# Redesigning a minibinder for Serratia ParM

The target is the chromosome segregation protein ParM from Serratia.

Target sequence: MPAPSKPGRLSAIQKDVLFLLASIEARGNDRPVPVATLLQMINRVRVESVFATNFRASCHTLGARQLVNTFRNEQRHLALMLTDNGRECAALIVAKRTQVS

Starting binder sequence: MSEEEKIAIALLMKKILSGESKSERLAYKRFRDEEPRRGIIEEIREEAERRGVDVDELIRELEEAKDDEKKFIKALRKIVKAIKSKQ

All structures and binding effects described here were predicted by computer, not measured in a laboratory.

## Trial 1

E4Q/I7V/A8L/L12F, all in the binder's first helix, was predicted to diminish binding. Gln4 kept the target's Met41 but lost Thr37, and the shorter Val7 traded Arg27 for Leu20 and Ser23. Leu8 pressed against the target's Met41, Arg44 and Val45, which alanine had only grazed, while Phe12 met Val45 as leucine had. The added bulk brought no net benefit, and the starting design remained the incumbent.

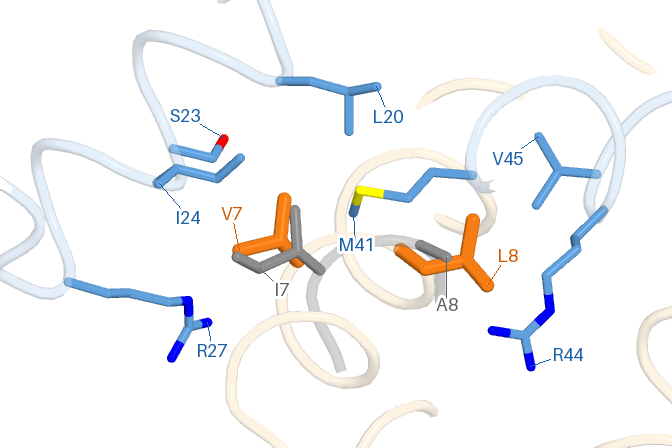
I7V and A8L near the target's Ile24, Arg27, Met41 and Val45, with old side chains gray, new ones orange and target residues blue. Each close-up shows one of several predicted models, with close polar atoms joined by dashes; a bond that most other predictions lack is treated as absent in the text.

## Trial 2

L11A/K84N was computed to be unfavorable. The binder's Leu11 had lain against the target's Asp16, Phe19, Leu20 and Val45, whereas alanine reached only Phe19, probably leaving a largely hydrophobic patch underfilled. In the fifth helix, Asn84 gave up lysine's contact with the target's Val100, which may also have mattered.

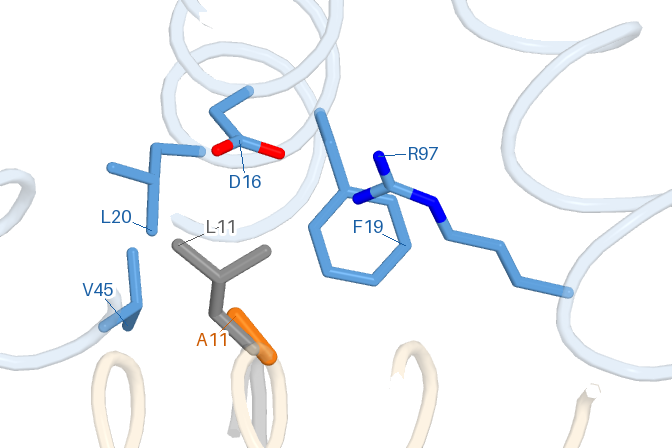
L11A beside the target's Asp16, Phe19, Leu20 and Val45.

## Trial 3

With L11A/K14L, the modelled interaction got weaker. Ala11 again touched only the target's Phe19, and Leu14 kept lysine's contacts with Phe19 and Arg97 but lost Thr98. As the change shared with the previous trial, L11A was the likelier cause.

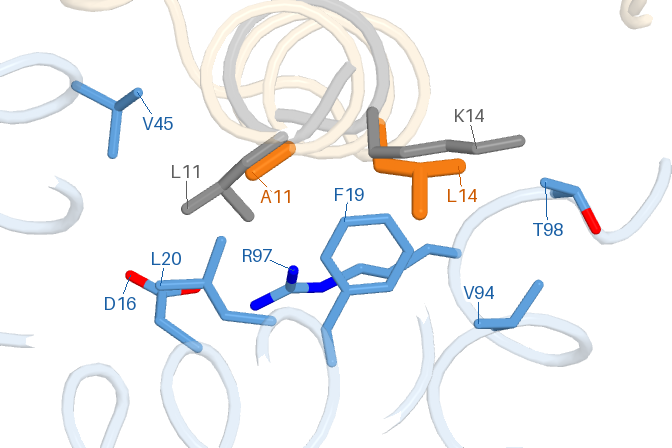
L11A and K14L with the target's Phe19, Leu20, Arg97 and Thr98.

## Trial 4

I9Y/K14N was predicted to boost binding and became the incumbent. Asn14 lost the target's Thr98 but stayed against Phe19 and Arg97, and added a hydrogen bond to Arg97. A neutral amide plausibly suits that arginine better than a positively charged lysine does. Neither isoleucine nor tyrosine at binder position 9 made lasting contact here, though an indirect contribution was possible.

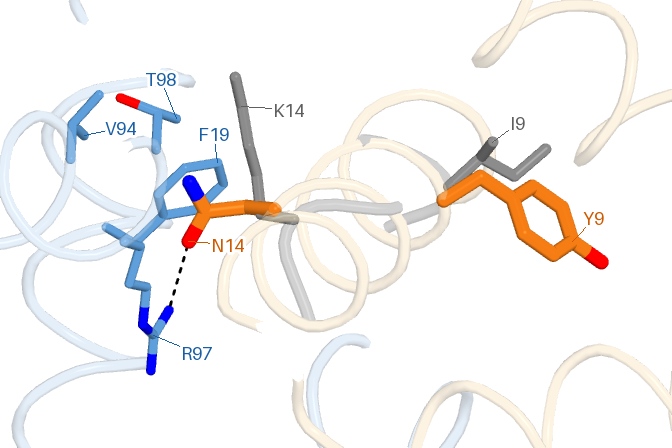
K14N and I9Y with the target's Phe19, Arg97 and Thr98.

## Trial 5

K6Y/L12F was far inferior by the score. Tyr6 leaned on the target's Arg27, which lysine had only brushed, and Phe12 retained leucine's contact with Val45. These contacts did not explain so large a drop, although L12F had now appeared in two unfavorable variants.

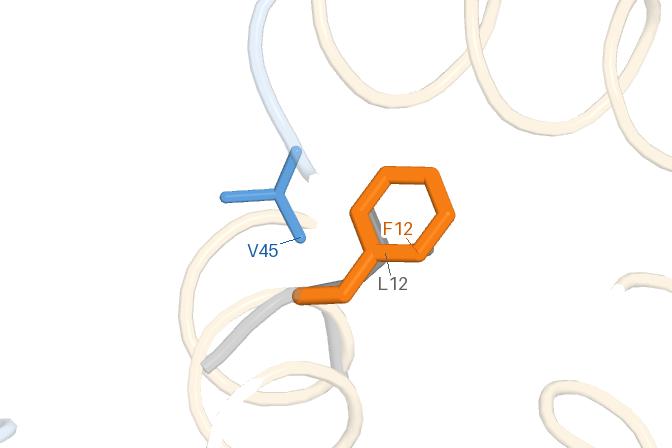
L12F next to the target's Val45.

## Trial 6

L11K was predicted to destabilize the complex severely. The variant could not be placed reliably on the target, so its contacts were unknown. Leucine had covered the target's Phe19, Leu20 and Val45, and burying a charge among them would probably be costly, even with Asp16 nearby.

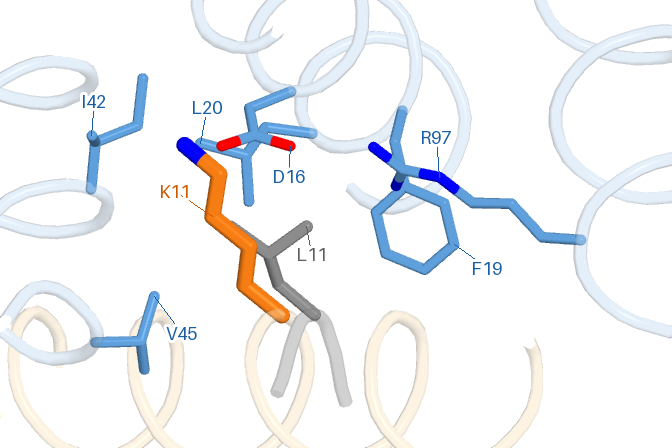
L11K, overlaid on the earlier design's pose, near the target's Asp16, Phe19, Leu20 and Val45.

## Trial 7

L12Y/K15G/E47F/A65S was computed to be highly unfavorable, with no trustworthy binding arrangement. Glycine removed the side chain that had formed a salt bridge with the target's Asp16, and may have loosened the first helix. Tyrosine replaced the leucine against the target's Val45. Binder positions 47 and 65, in the third and fourth helices, had been out of regular contact, but no change could be singled out.

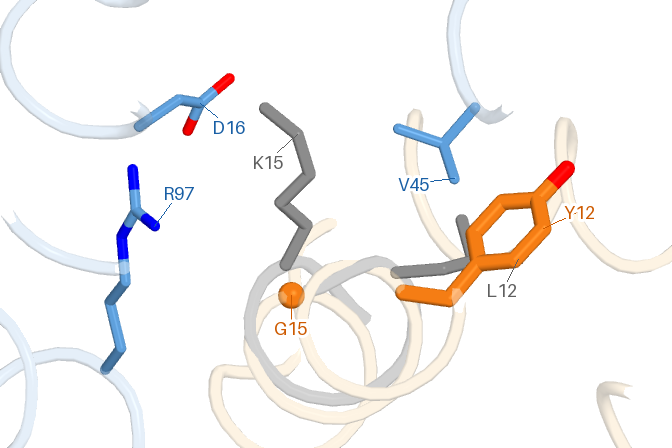
L12Y and K15G with the target's Asp16, Val45 and Arg97.

## Trial 8

The modelled interaction got stronger with E3D/L26A, which was carried forward. Asp3 preserved the salt bridge to the target's Arg27. In the second helix, Leu26 had touched the target's Val45, Arg46 and Val47, while alanine met only Arg46.

Elsewhere, the binder's Tyr9 reached Val45 as Leu11 left it, Lys15 settled against Asp16, and Arg30 gained a hydrogen bond to the Asn43 backbone. The shorter side chains may have let the binder seat itself differently.

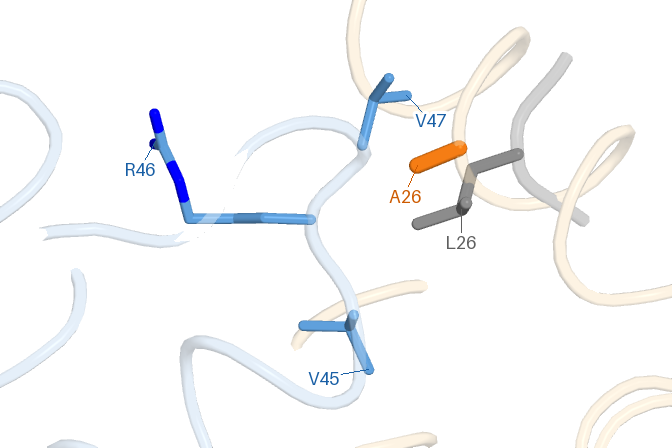
L26A beside the target's Val45, Arg46 and Val47.

## Trial 9

D3N/L12Y/R30F/K84L was predicted to diminish binding sharply. Uncharged Asn3 lost the salt bridge to the target's Arg27. Phe30 exchanged arginine's hydrogen bonds to the backbone of Asn43, Arg44 and Arg46 for contact with Val45. Tyr12 still met the target's Val45, and position 84 remained marginal. The lost polar contacts or another aromatic ring at position 12 could each have contributed.

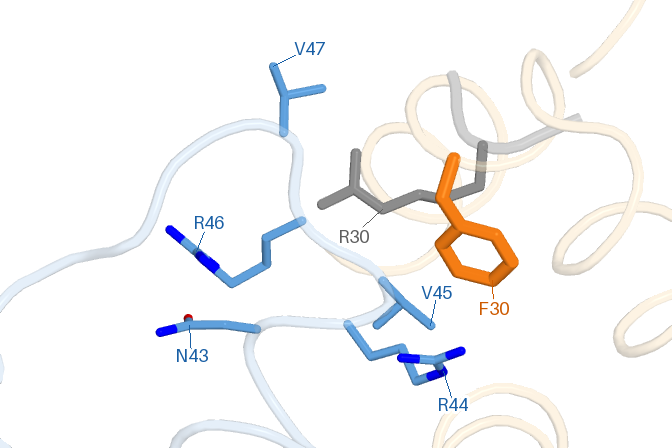
R30F near the target's Asn43, Arg44, Val45 and Arg46.

## Trial 10

N14E/S18W was inferior by the score. Glu14 stayed against the target's Phe19 and Arg97 but lost the hydrogen bond, and formed no salt bridge despite its opposite charge. Trp18 extended serine's contact with Arg97 to the target's Lys96, while the binder's Lys15 fitted less closely against Asp16. Hydrogen bond geometry may matter more here than charge or size.

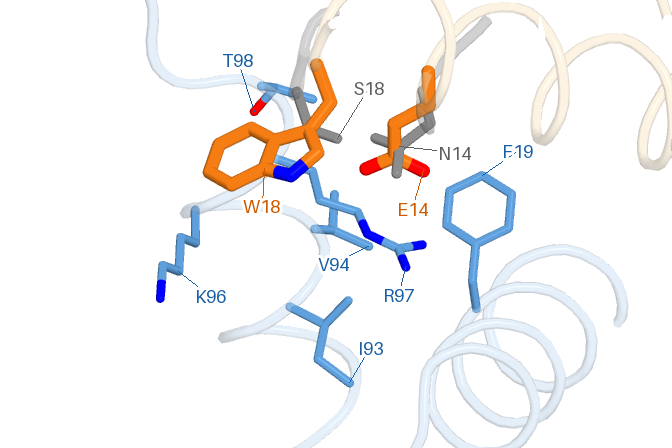
N14E and S18W with the target's Phe19, Lys96 and Arg97.

## Trial 11

A8S was predicted to stabilize the complex and joined the incumbent. Alanine had simply rested against the target's Met41. Serine hydrogen-bonded to the Met41 backbone and to Arg44, and also nestled against that arginine. The binder's Glu5 lost its salt bridge to Arg44, but the small hydroxyl apparently more than compensated, offering bonds that neither alanine nor the earlier leucine side chain could make.

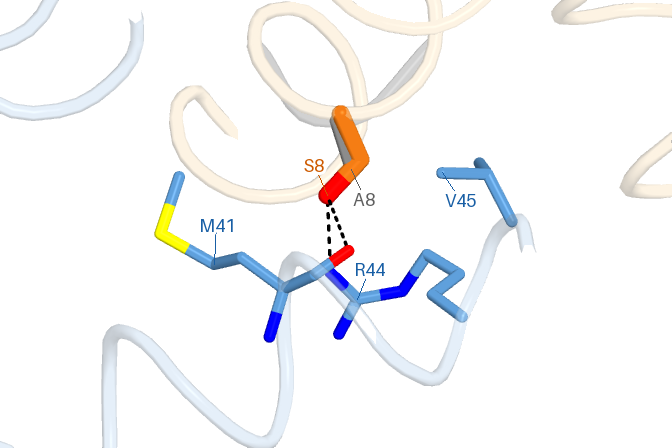
A8S beside the target's Met41, Arg44 and Val45.

## Trial 12

E5K/M13I/S18G/D54N was superior by the score, and all four changes were kept. Lys5 lay against the target's Arg44 as glutamate had, so the charge reversal broke no existing salt bridge. Ser18 had by now drifted out of contact, and its replacement, glycine, made a backbone-to-backbone hydrogen bond with the target's Arg97. Binder positions 13 and 54 stayed clear of the target. Glycine's flexibility offered a plausible explanation, but it was never tested alone.

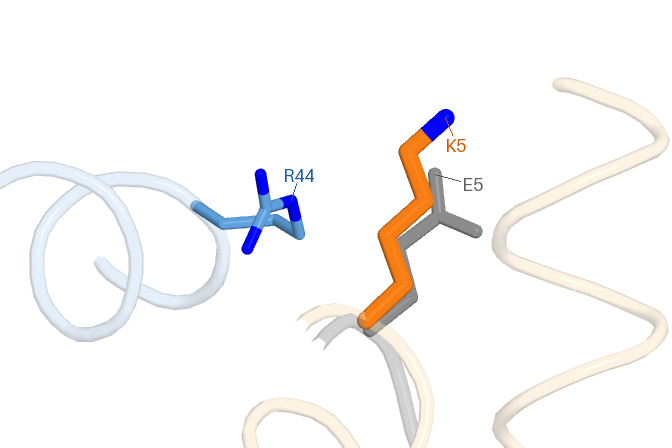
E5K next to the target's Arg44.

## Trial 13

I7Q/R25F left predicted binding essentially unchanged, so the incumbent stayed. Gln7 kept isoleucine's contacts with the target's Ile24, Arg27 and Met41 but lost Ser23. In the second helix, Phe25 rested on the target's Val47, which arginine had only skimmed, and the binder's Leu11 picked up Ile42.

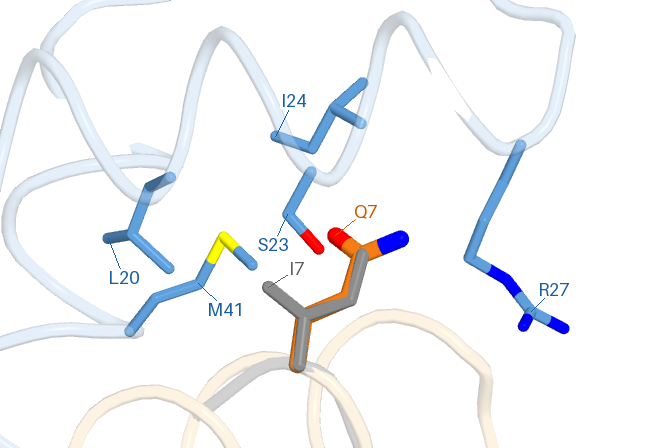
I7Q among the target's Ser23, Ile24, Arg27 and Met41.

## Trial 14

R25F alone was computed to be neutral and was not adopted. Phe25 again covered the target's Val47, while the binder's Ala26 lost touch with Arg46. Hydrophobic contact with this target loop seemed to offer little net gain, and the result implied that I7Q had also been roughly neutral.

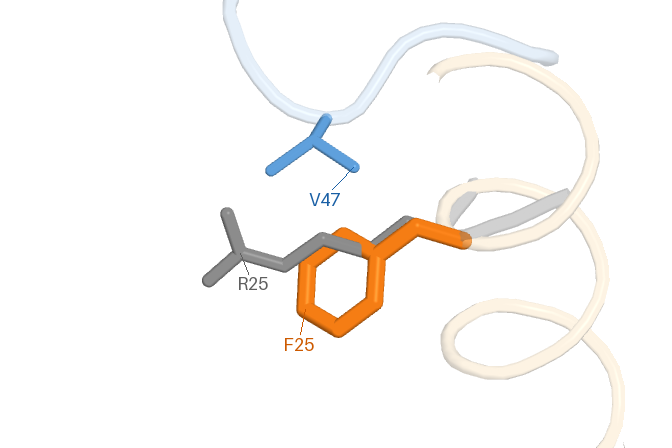
R25F beside the target's Val47.

## Trial 15

I7D/L17W was level with the incumbent by the score and did not replace it. Asp7 lost the target's Ser23 and Ile24 but kept Met41 and formed a salt bridge with Arg27, perhaps trading hydrophobic contact for charge pairing. Trp17 lay against the target's Thr98, which leucine had scarcely reached.

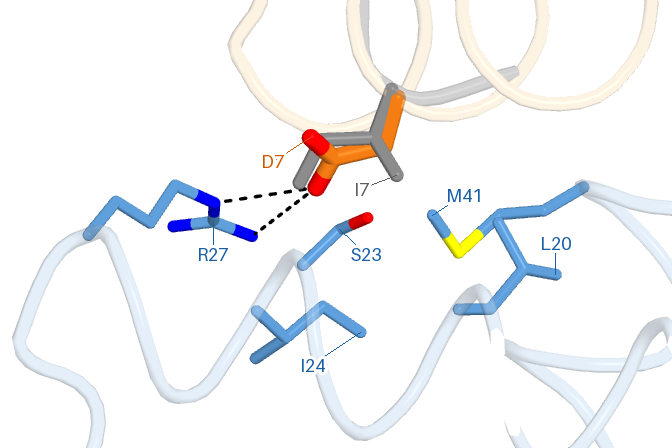
I7D near the target's Ser23, Ile24, Arg27 and Met41.

## Trial 16

After R30G, the modelled interaction was about as strong as before, and the incumbent kept its arginine. Glycine gave up the hydrogen bonds to the backbone of the target's Arg44 and Arg46 and made no lasting contact. Those bonds therefore looked dispensable, suggesting that the drop in trial 9 arose from the other changes or from phenylalanine itself.

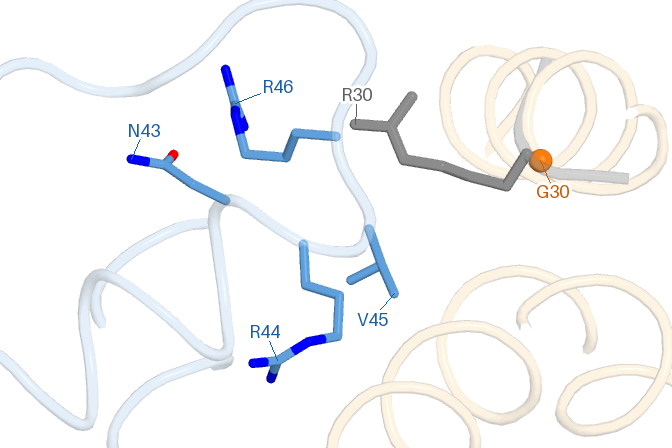
R30G with the target's Asn43, Arg44, Val45 and Arg46.

## Trial 17

R51T/K84Y made no appreciable difference to predicted binding and was set aside. Thr51, in the third helix, dropped a faint contact with the target's Thr98. Tyr84 lost lysine's hydrogen bond to the Gln99 backbone and only brushed Lys96 and Gln99. The binder's Gly18 hydrogen bond and Glu20 salt bridge to Arg97 also vanished, casting doubt on how much the Gly18 bond had contributed in trial 12.

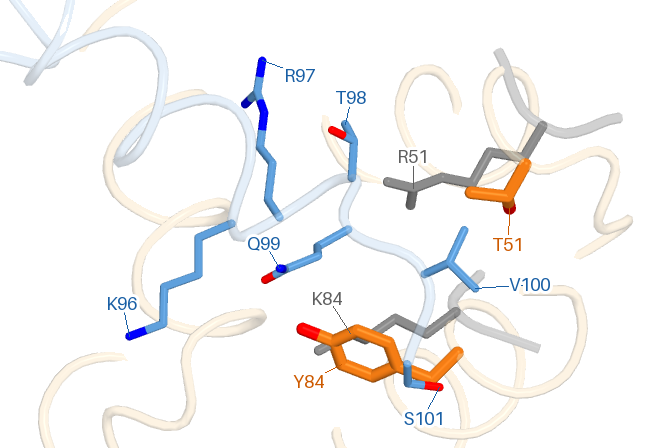
K84Y and R51T near the target's Lys96, Arg97, Thr98 and Gln99.

## What the predictions favor

The best design was the one from trial 12, carrying E3D/E5K/A8S/I9Y/M13I/K14N/S18G/L26A/D54N. It was far superior to the start by the score, and its interface was modelled with confidence.

Final binder sequence: MSDEKKISYALLINKILGGESKSERAAYKRFRDEEPRRGIIEEIREEAERRGVNVDELIRELEEAKDDEKKFIKALRKIVKAIKSKQ

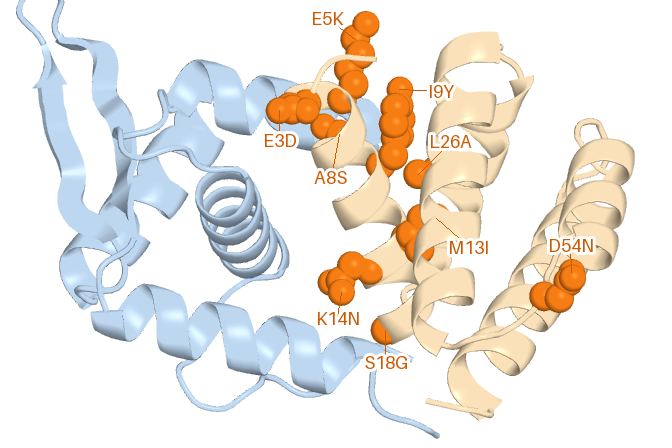
The final complex, with the target pale blue, the binder pale orange and side chains that differ from the start shown as orange spheres.

The binder's first helix carried most of the interface. The predictions favored a hydrophobic leucine at position 11, against the target's Phe19 and Leu20, and a small hydrogen-bonding serine at position 8, facing Met41 and Arg44. With less direct evidence, they favored a neutral amide at 14 for the target's Arg97, an acid at 3 for Arg27, lysine at 15 for Asp16 and leucine at 12 for Val45. Small residues at 18 and 26 accompanied predicted gains.

Binder position 7 tolerated polar replacements, and positions 25, 30, 51 and 84 appeared to offer latitude. The predictions argued most clearly against lysine at 11. They also cautioned against alanine there and aromatic rings at 12, which lost ground whenever tried, though always alongside other changes.